Nanobody design against a YdhG-like domain-containing protein

The target is a YdhG-like domain-containing protein from a Tissierellia bacterium, possibly a single domain of it: MKSNVDNYLEQNPRWKEIIIALRELLKPLDLAETISGGDISYTYQGRDVATIESLSRHVSLVFSKGVLLEDTDSVLEEPENGSIINRQLSFTTTEAVADRAEVIADFFDQAIELEKDGVKSVTEPDD

The starting nanobody (VHH), numbered sequentially rather than by an antibody scheme: QVQLVETGGGLVQAGGSLRLSCAASGNTSGITLMGWYRQAPGKQRELVAAILNDGILLYADSVQGRFTISRDNAKNAVYLQMNSLTPEDTAVYFCNARSVSSRYRLKNTYYWGQGTQVTVSS

In silico complex, binder last:
Amino acid sequence: MKSNVDNYLEQNPRWKEIIIALRELLKPLDLAETISGGDISYTYQGRDVATIESLSRHVSLVFSKGVLLEDTDSVLEEPENGSIINRQLSFTTTEAVADRAEVIADFFDQAIELEKDGVKSVTEPDD
Amino acid sequence: QVQLVETGGGLVQAGGSLRLSCAASGNTSGITLMGWYRQAPGKQRELVAAILNDGILLYADSVQGRFTISRDNAKNAVYLQMNSLTPEDTAVYFCNARSVSSRYRLKNTYYWGQGTQVTVSS
């Protein structure tokens, strides 16, 4: 029986091994995995935590509230779409996923804690 | 180097209000996010509210609708208006600032104040 994620991998064969490596790192976490908006989405109790995105030049792991993560090694990247709240890691090899396994785990621990606290973004009231 | 100074903490009865202030001094040109964290005895430090340069506000669910973060860019200051306080809001409140304004910066920089005590009596 094929899952929606299995179908996603078949449609993205160039990045399949990187995506599998990322999914293996995330399996032990208390996150729901689904396909949303054409990407692999990870949520904590229905709240967005991160996505895996297949792009033409790399795979991105995008943290939805990445600007709030403590990133002492400055490894998180600002996305090209101009988001000021999202941050990402980019991968072109499975070795890069393995090399960053500890920092990925740390960012997910922080990101899950934000969702446990119900952190939500709002726009300043119009004056 | 950036220094953050919090003021406005104190003792207040449940249902009351306090306003916290945090003034940033030093080389503040790169600060893109300022916010408030709190830590109650025996608990982990948690985000309360944050404000980004573009006006995006972030609030923890426990304070949504009761607390309002605001800023005065001319003074490099951020404020936390705390209304409808309950004993569960008792904590040390810390101001935080983050320097991530330049795409050419190689390292993020994080600044913390010394904290100000807020105690809400029942």

All structures and outcomes here are computational predictions, and none comes from an assay.

The first design carries L58->N in the binder's CDR2, and it ranks far worse than the starting sequence. Leucine at this position rests against target L68, V119 and S121, a mostly nonpolar patch where a helix meets the start of a strand. With asparagine, no reliable binding pose is predicted. The two side chains are similar in size, so the likely problem is polarity: an amide is costly to bury without hydrogen-bond partners. The starting sequence remains the parent.

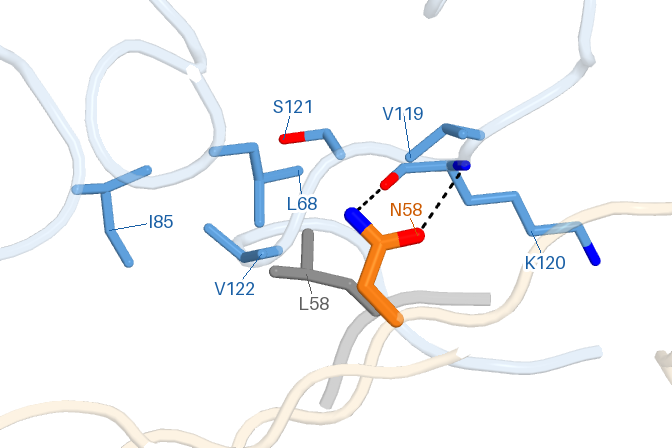
L58->N near target L68, V119 and S121, with the old side chain in gray, the new one in orange and target residues in blue. Only one of the repeated predictions is pictured each time, with dashes for its possible hydrogen bonds; the text goes by what most predictions agree on, which may be fewer bonds.

Y110->V, in CDR3, scores below the parent. The tyrosine lies along target loop residues E70 and D71 and hydrogen bonds to the D71 backbone. Valine keeps no consistent contact with the target, probably because it is too short to reach the loop and has no polar group to offer it.

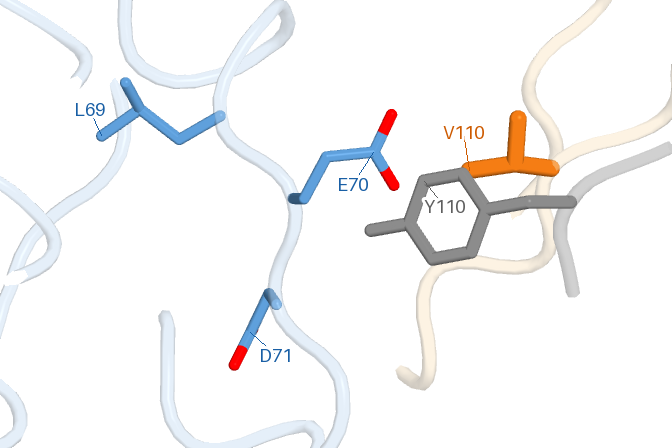
Y110->V beside target L69, E70 and D71.

With S99->K, also in CDR3, the design outperforms the parent in silico. Neither serine nor lysine holds a stable contact with the target, so the contacts do not explain the gain. A positive charge could suit this acidic target at a distance, or the lysine could influence the shape of CDR3, but both are conjecture. This design becomes the parent.

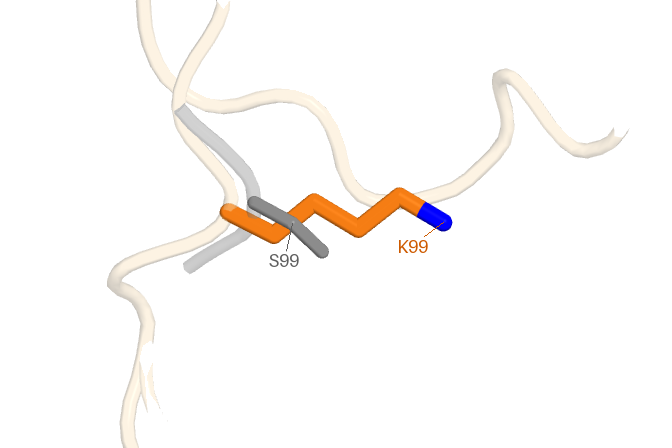
S99->K, with no target residue close enough to be drawn.

The CDR3 mutation S102->T leaves the ranking about where it was. Serine only grazes target E78, whereas the threonine design forms hydrogen bonds with it, involving the backbone of each residue. These bonds bring no clear benefit, perhaps because they merely replace bonds to water on an exposed loop. The parent keeps S102.

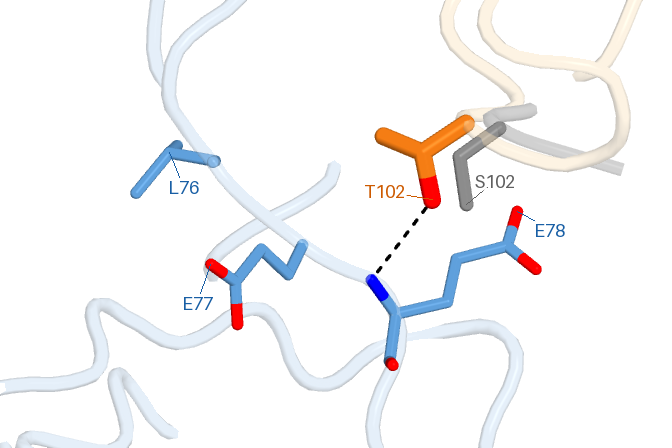
S102->T next to target L76, E77 and E78.

V100->R, in the same loop, ranks worse. In the parent, the V100 backbone hydrogen bonds to target R87. Arginine gives up that bond and lies against target E78, forming a salt bridge, but it also brings its positive charge close to R87. Elsewhere, binder R98 gains a hydrogen bond to the target L69 backbone, while binder L52 loses target I85 and binder N108 loses its hydrogen bonds to target D71. The repulsion and lost contacts appear to outweigh the salt bridge, and the mutation is dropped.

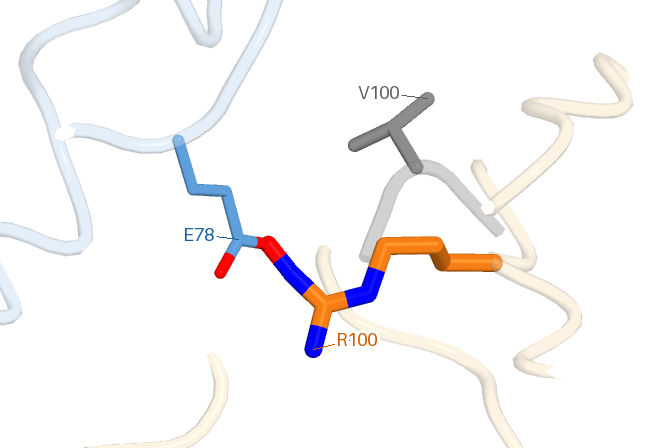
V100->R near target E78, with the old binder laid onto the new pose.

In CDR2, L57->R scores on a par with the parent. Leucine pairs with target V122 through a backbone-to-backbone hydrogen bond and leans on V122 and E124. Arginine keeps the backbone bond and trades the packing for a salt bridge to D127, the target's last residue, while binder L58 picks up contact with target K120. The even result suggests that the backbone pairing matters more here than the side chain. L57 stays.

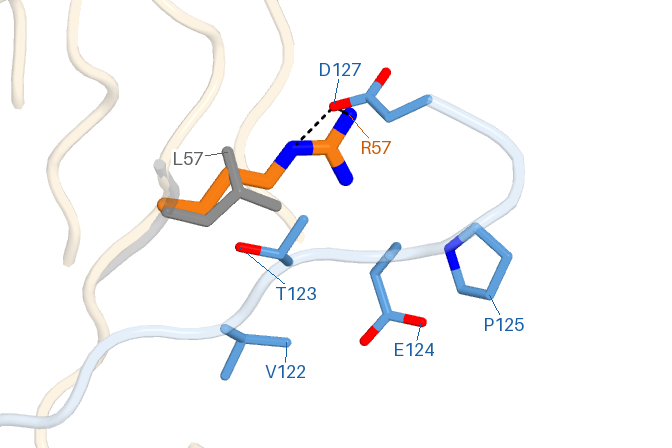
L57->R alongside target V122, E124 and D127.

The design with R103->N in CDR3 underperforms the parent in silico. Arginine only brushes target E78, and asparagine makes no lasting contact. Other changes lie farther away: binder N108 loses its hydrogen bond to the target D71 backbone and its packing against S74, and contact with target I85 passes from binder L52 to I56. The arginine may help through long-range attraction or by supporting the loop's conformation, and it is retained.

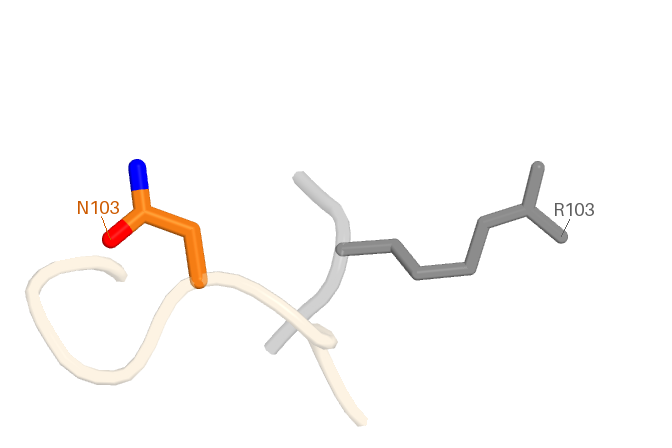
R103->N, with the old binder laid onto the new pose and no target residue near enough to be drawn.

N108->Y, further along CDR3, scores far below the parent. Asparagine hydrogen bonds to both the backbone and the side chain of target D71, sits against S74, and bonds to S74 through its own backbone. With tyrosine, only that last bond survives. Binder R98 also loses its hydrogen bond and packing with target L68 and ends up near the like charge of target R87, while binder I56 gains target I84 and I85 and L52 loses I85. A compact amide seems to fit this polar loop in a way that a bulky ring cannot, so N108 stays.

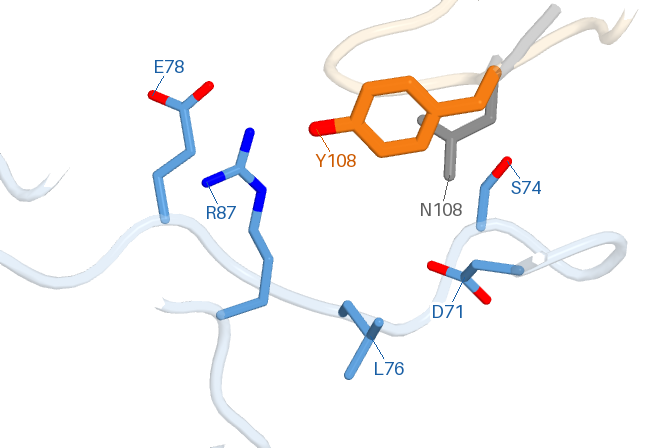
N108->Y among target D71, S74, E78 and R87.

Next door, K107->R ranks much worse. Both side chains are positive, and both make only marginal contact with target S74. Binder N108 loses its packing against S74 and binder L52 loses target I85, while binder R98 gains a bond to the target L69 backbone. These modest shifts do not readily account for so large a drop. The parent keeps its lysine.

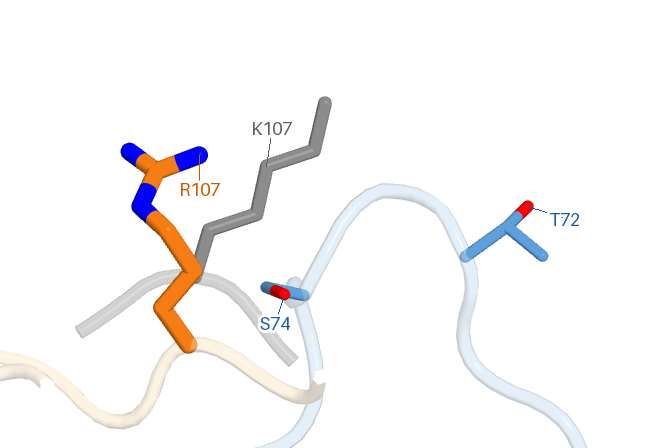
K107->R near target T72 and S74.

For L52->Y in CDR2, the score falls far below the parent's. Leucine nestles against target I84 and I85, a hydrophobic pair on a loop, and the tyrosine design yields no dependable pose. A longer, rigid ring with a polar tip may not fit the space that leucine occupies, although there is no trustworthy structure in which to check this. The mutation is discarded.

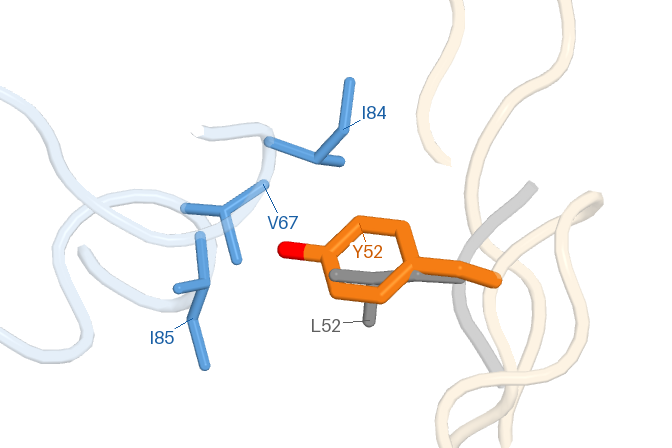
L52->Y near target V67, I84 and I85, with the variant laid onto the earlier design's pose.

L58->W underperforms the parent by a wide margin in silico. The leucine's contacts with target L68, V119 and S121 give way to a complex that cannot be placed with confidence. Tryptophan is largely hydrophobic, so its size and shape are the likelier problem: the fused rings may be more than this site can hold. The parent is unchanged.

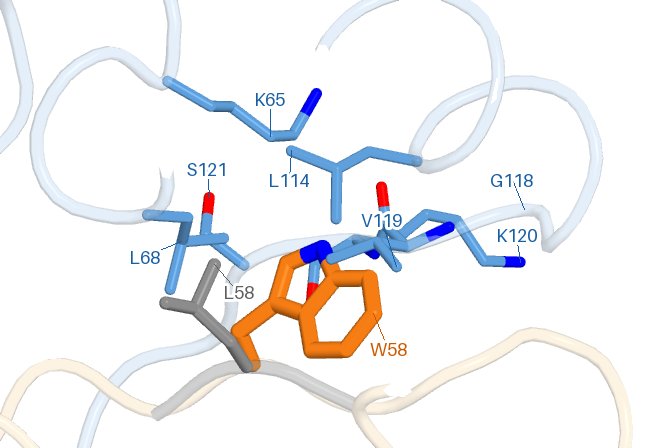
L58->W near target L68, V119 and S121, with the variant laid onto the earlier design's pose.

Y110->F ranks far worse. Phenylalanine still lies against target D71 and also touches E70, but without the hydroxyl the hydrogen bond to the D71 backbone is gone. Binder N108 loses its bonds to D71 and its packing against S74 as well. New contacts from binder L47 to target L114 and from binder R98 to the target L69 backbone do not compensate. Since only the hydroxyl is removed, it probably helps hold this part of CDR3 against the target loop, and tyrosine is kept.

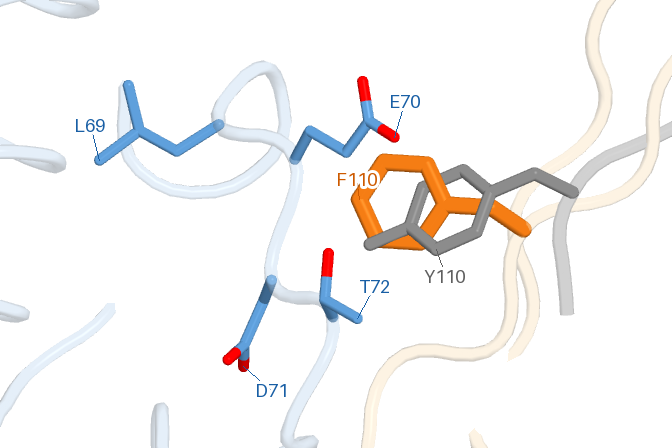
Y110->F against target E70, D71 and T72.

The CDR2 mutation Y59->D gives a design that scores well below the parent. Tyrosine covers target V122 while its backbone pairs with that of K120, on the same strand that binder L57 engages. The aspartate design has no convincing pose. Aspartate could in principle make the same backbone bond, but it offers little nonpolar surface, is a poor strand former and adds negative charge near an acidic target, any of which could contribute. Y59 stays.

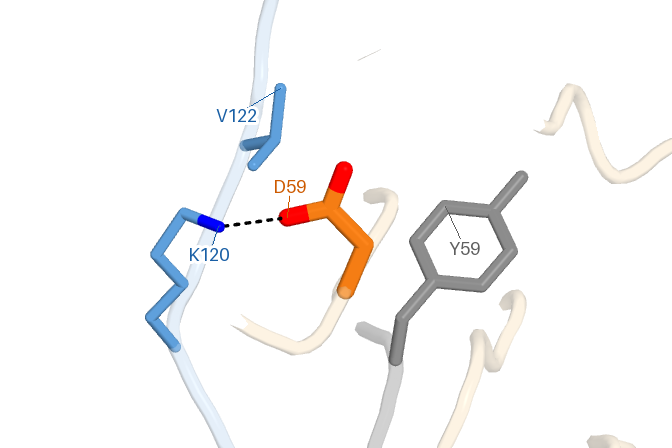
Y59->D beside target K120 and V122.

With Y110->M, the design again ranks far worse than the parent. Methionine touches target E70 but replaces neither the tyrosine's packing against D71 nor its bond to the D71 backbone. As with phenylalanine, binder N108 loses its bonds to D71 and its packing against S74, and a new contact between binder V100 and target E78 does not make up for it. A flexible nonpolar chain seems insufficient here, and it is not adopted.

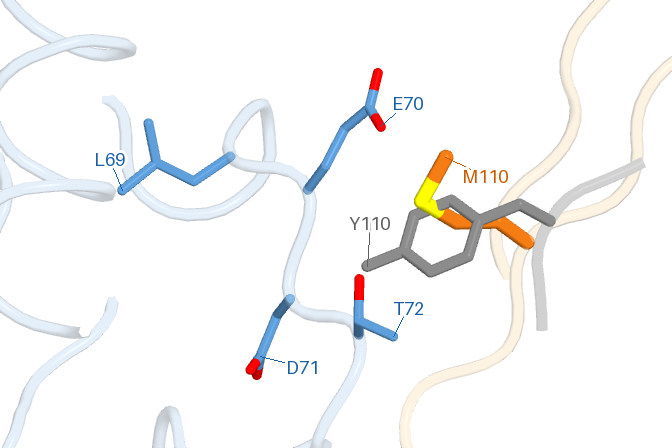
Y110->M near target E70, D71 and T72.

Y110->Q also scores far below the parent. Glutamine does form a hydrogen bond, but to target E70, and both of the tyrosine's contacts with D71 disappear. Taken with valine, phenylalanine and methionine, this suggests that the site needs a ring together with a hydroxyl placed to reach the D71 backbone. The parent keeps Y110.

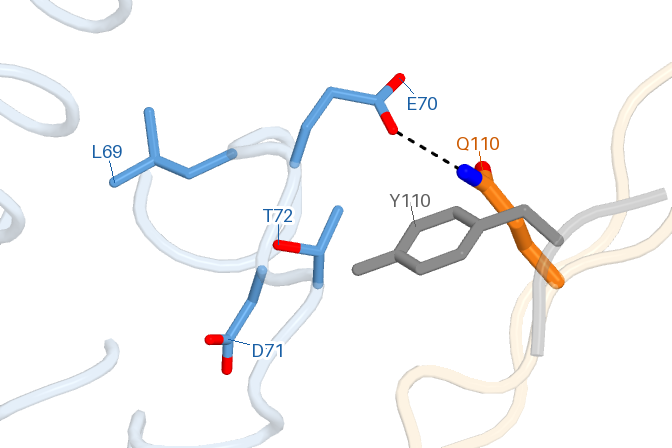
Y110->Q next to target L69, E70 and D71.

L58->F outperforms the parent in silico. Phenylalanine keeps the leucine's contacts with target L68, V119 and S121 and extends to K65, V67 and I85. Nearby, binder I56 takes over target I84 and I85 from L52. The flat, nonpolar ring appears to fill the site more completely than leucine, without the polarity of asparagine or the bulk of tryptophan. This design, which also carries K99, becomes the parent.

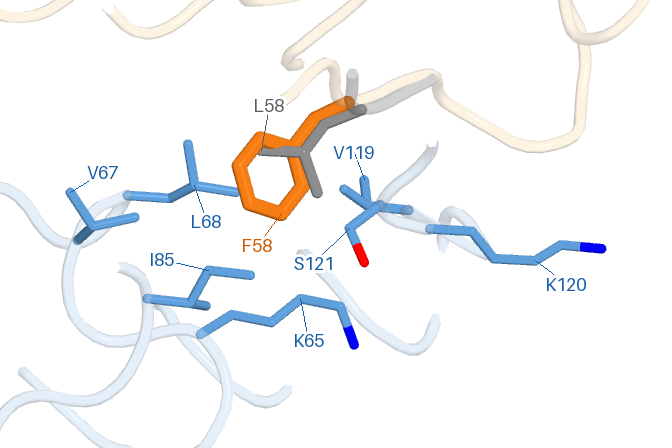
L58->F among target K65, V67, L68, I85, V119 and S121.

S101->G, in CDR3, makes no appreciable difference to the ranking. Serine is at the very edge of contact with target E78, and glycine has no persistent contact. The side chain seems to contribute little, and the parent keeps its serine.

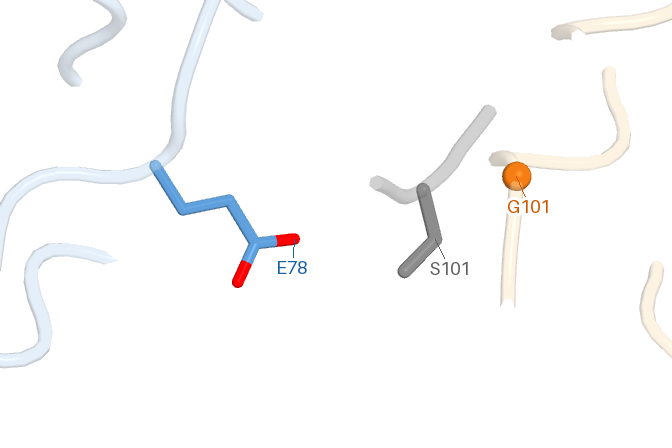
S101->G near target E78.

The design with F58->Y ranks far worse than the parent. Tyrosine occupies much the same site, touching target K65, L68, I85, V119 and S121, but it loses V67 and gains K120. Binder L52 also loses target V67, and binder I56 loses target I85. The added hydroxyl finds no hydrogen-bond partner on the target, so it probably crowds a snug, nonpolar site and disturbs the neighboring packing. F58 is retained.

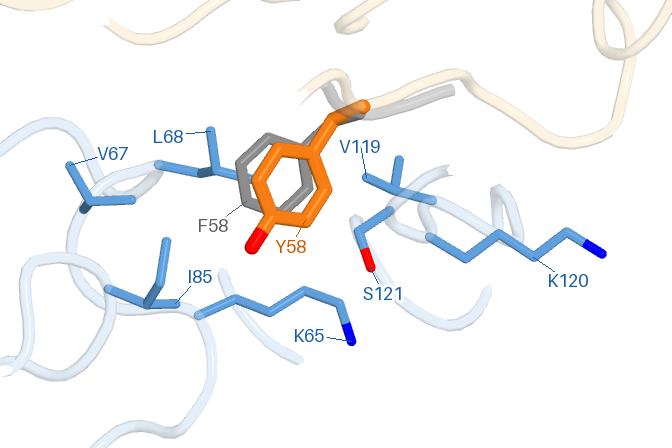
F58->Y among target K65, V67, L68, I85, V119, K120 and S121.

The best design overall is L58->F + S99->K. It ranks far better than the starting nanobody and has a confidently predicted interface: QVQLVETGGGLVQAGGSLRLSCAASGNTSGITLMGWYRQAPGKQRELVAAILNDGILFYADSVQGRFTISRDNAKNAVYLQMNSLTPEDTAVYFCNARKVSSRYRLKNTYYWGQGTQVTVSS

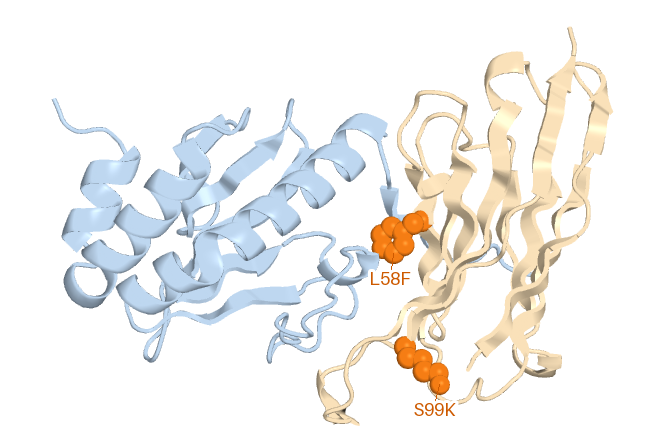
The whole final complex, with the target in pale blue, the binder in pale orange and the side chains changed by L58->F + S99->K as orange spheres.

The predictions favor a binder that fills the target's hydrophobic patch around V67, L68, I85 and V119. Phenylalanine at binder position 58 does this best among the residues tried, with leucine behind it, while asparagine, tyrosine and tryptophan fare much worse. Binder L47, L52 and I56 surround it with aliphatic contacts, and leucine is strongly preferred to tyrosine at 52. Alongside, the backbones of binder L57, Y59 and D61 hydrogen bond to the target between D117 and V122. Position 57 tolerates arginine, but position 59 favors tyrosine over aspartate.

At the target's polar loop from E70 to S74, the predictions favor precisely placed hydrogen bonds: a compact amide at binder N108 and both the ring and the hydroxyl of Y110, each engaging D71, with binder R98 bonding to the nearby L68 backbone. Elsewhere in CDR3, K99, R103 and K107 are preferred despite little direct contact, whereas the small changes at 101 and 102 are neutral. The things to avoid are polar groups or excess bulk in the hydrophobic patch, loss of the bonds to D71, and an arginine at binder position 100, close to target R87. New salt bridges at the rim bring no predicted gain in these designs.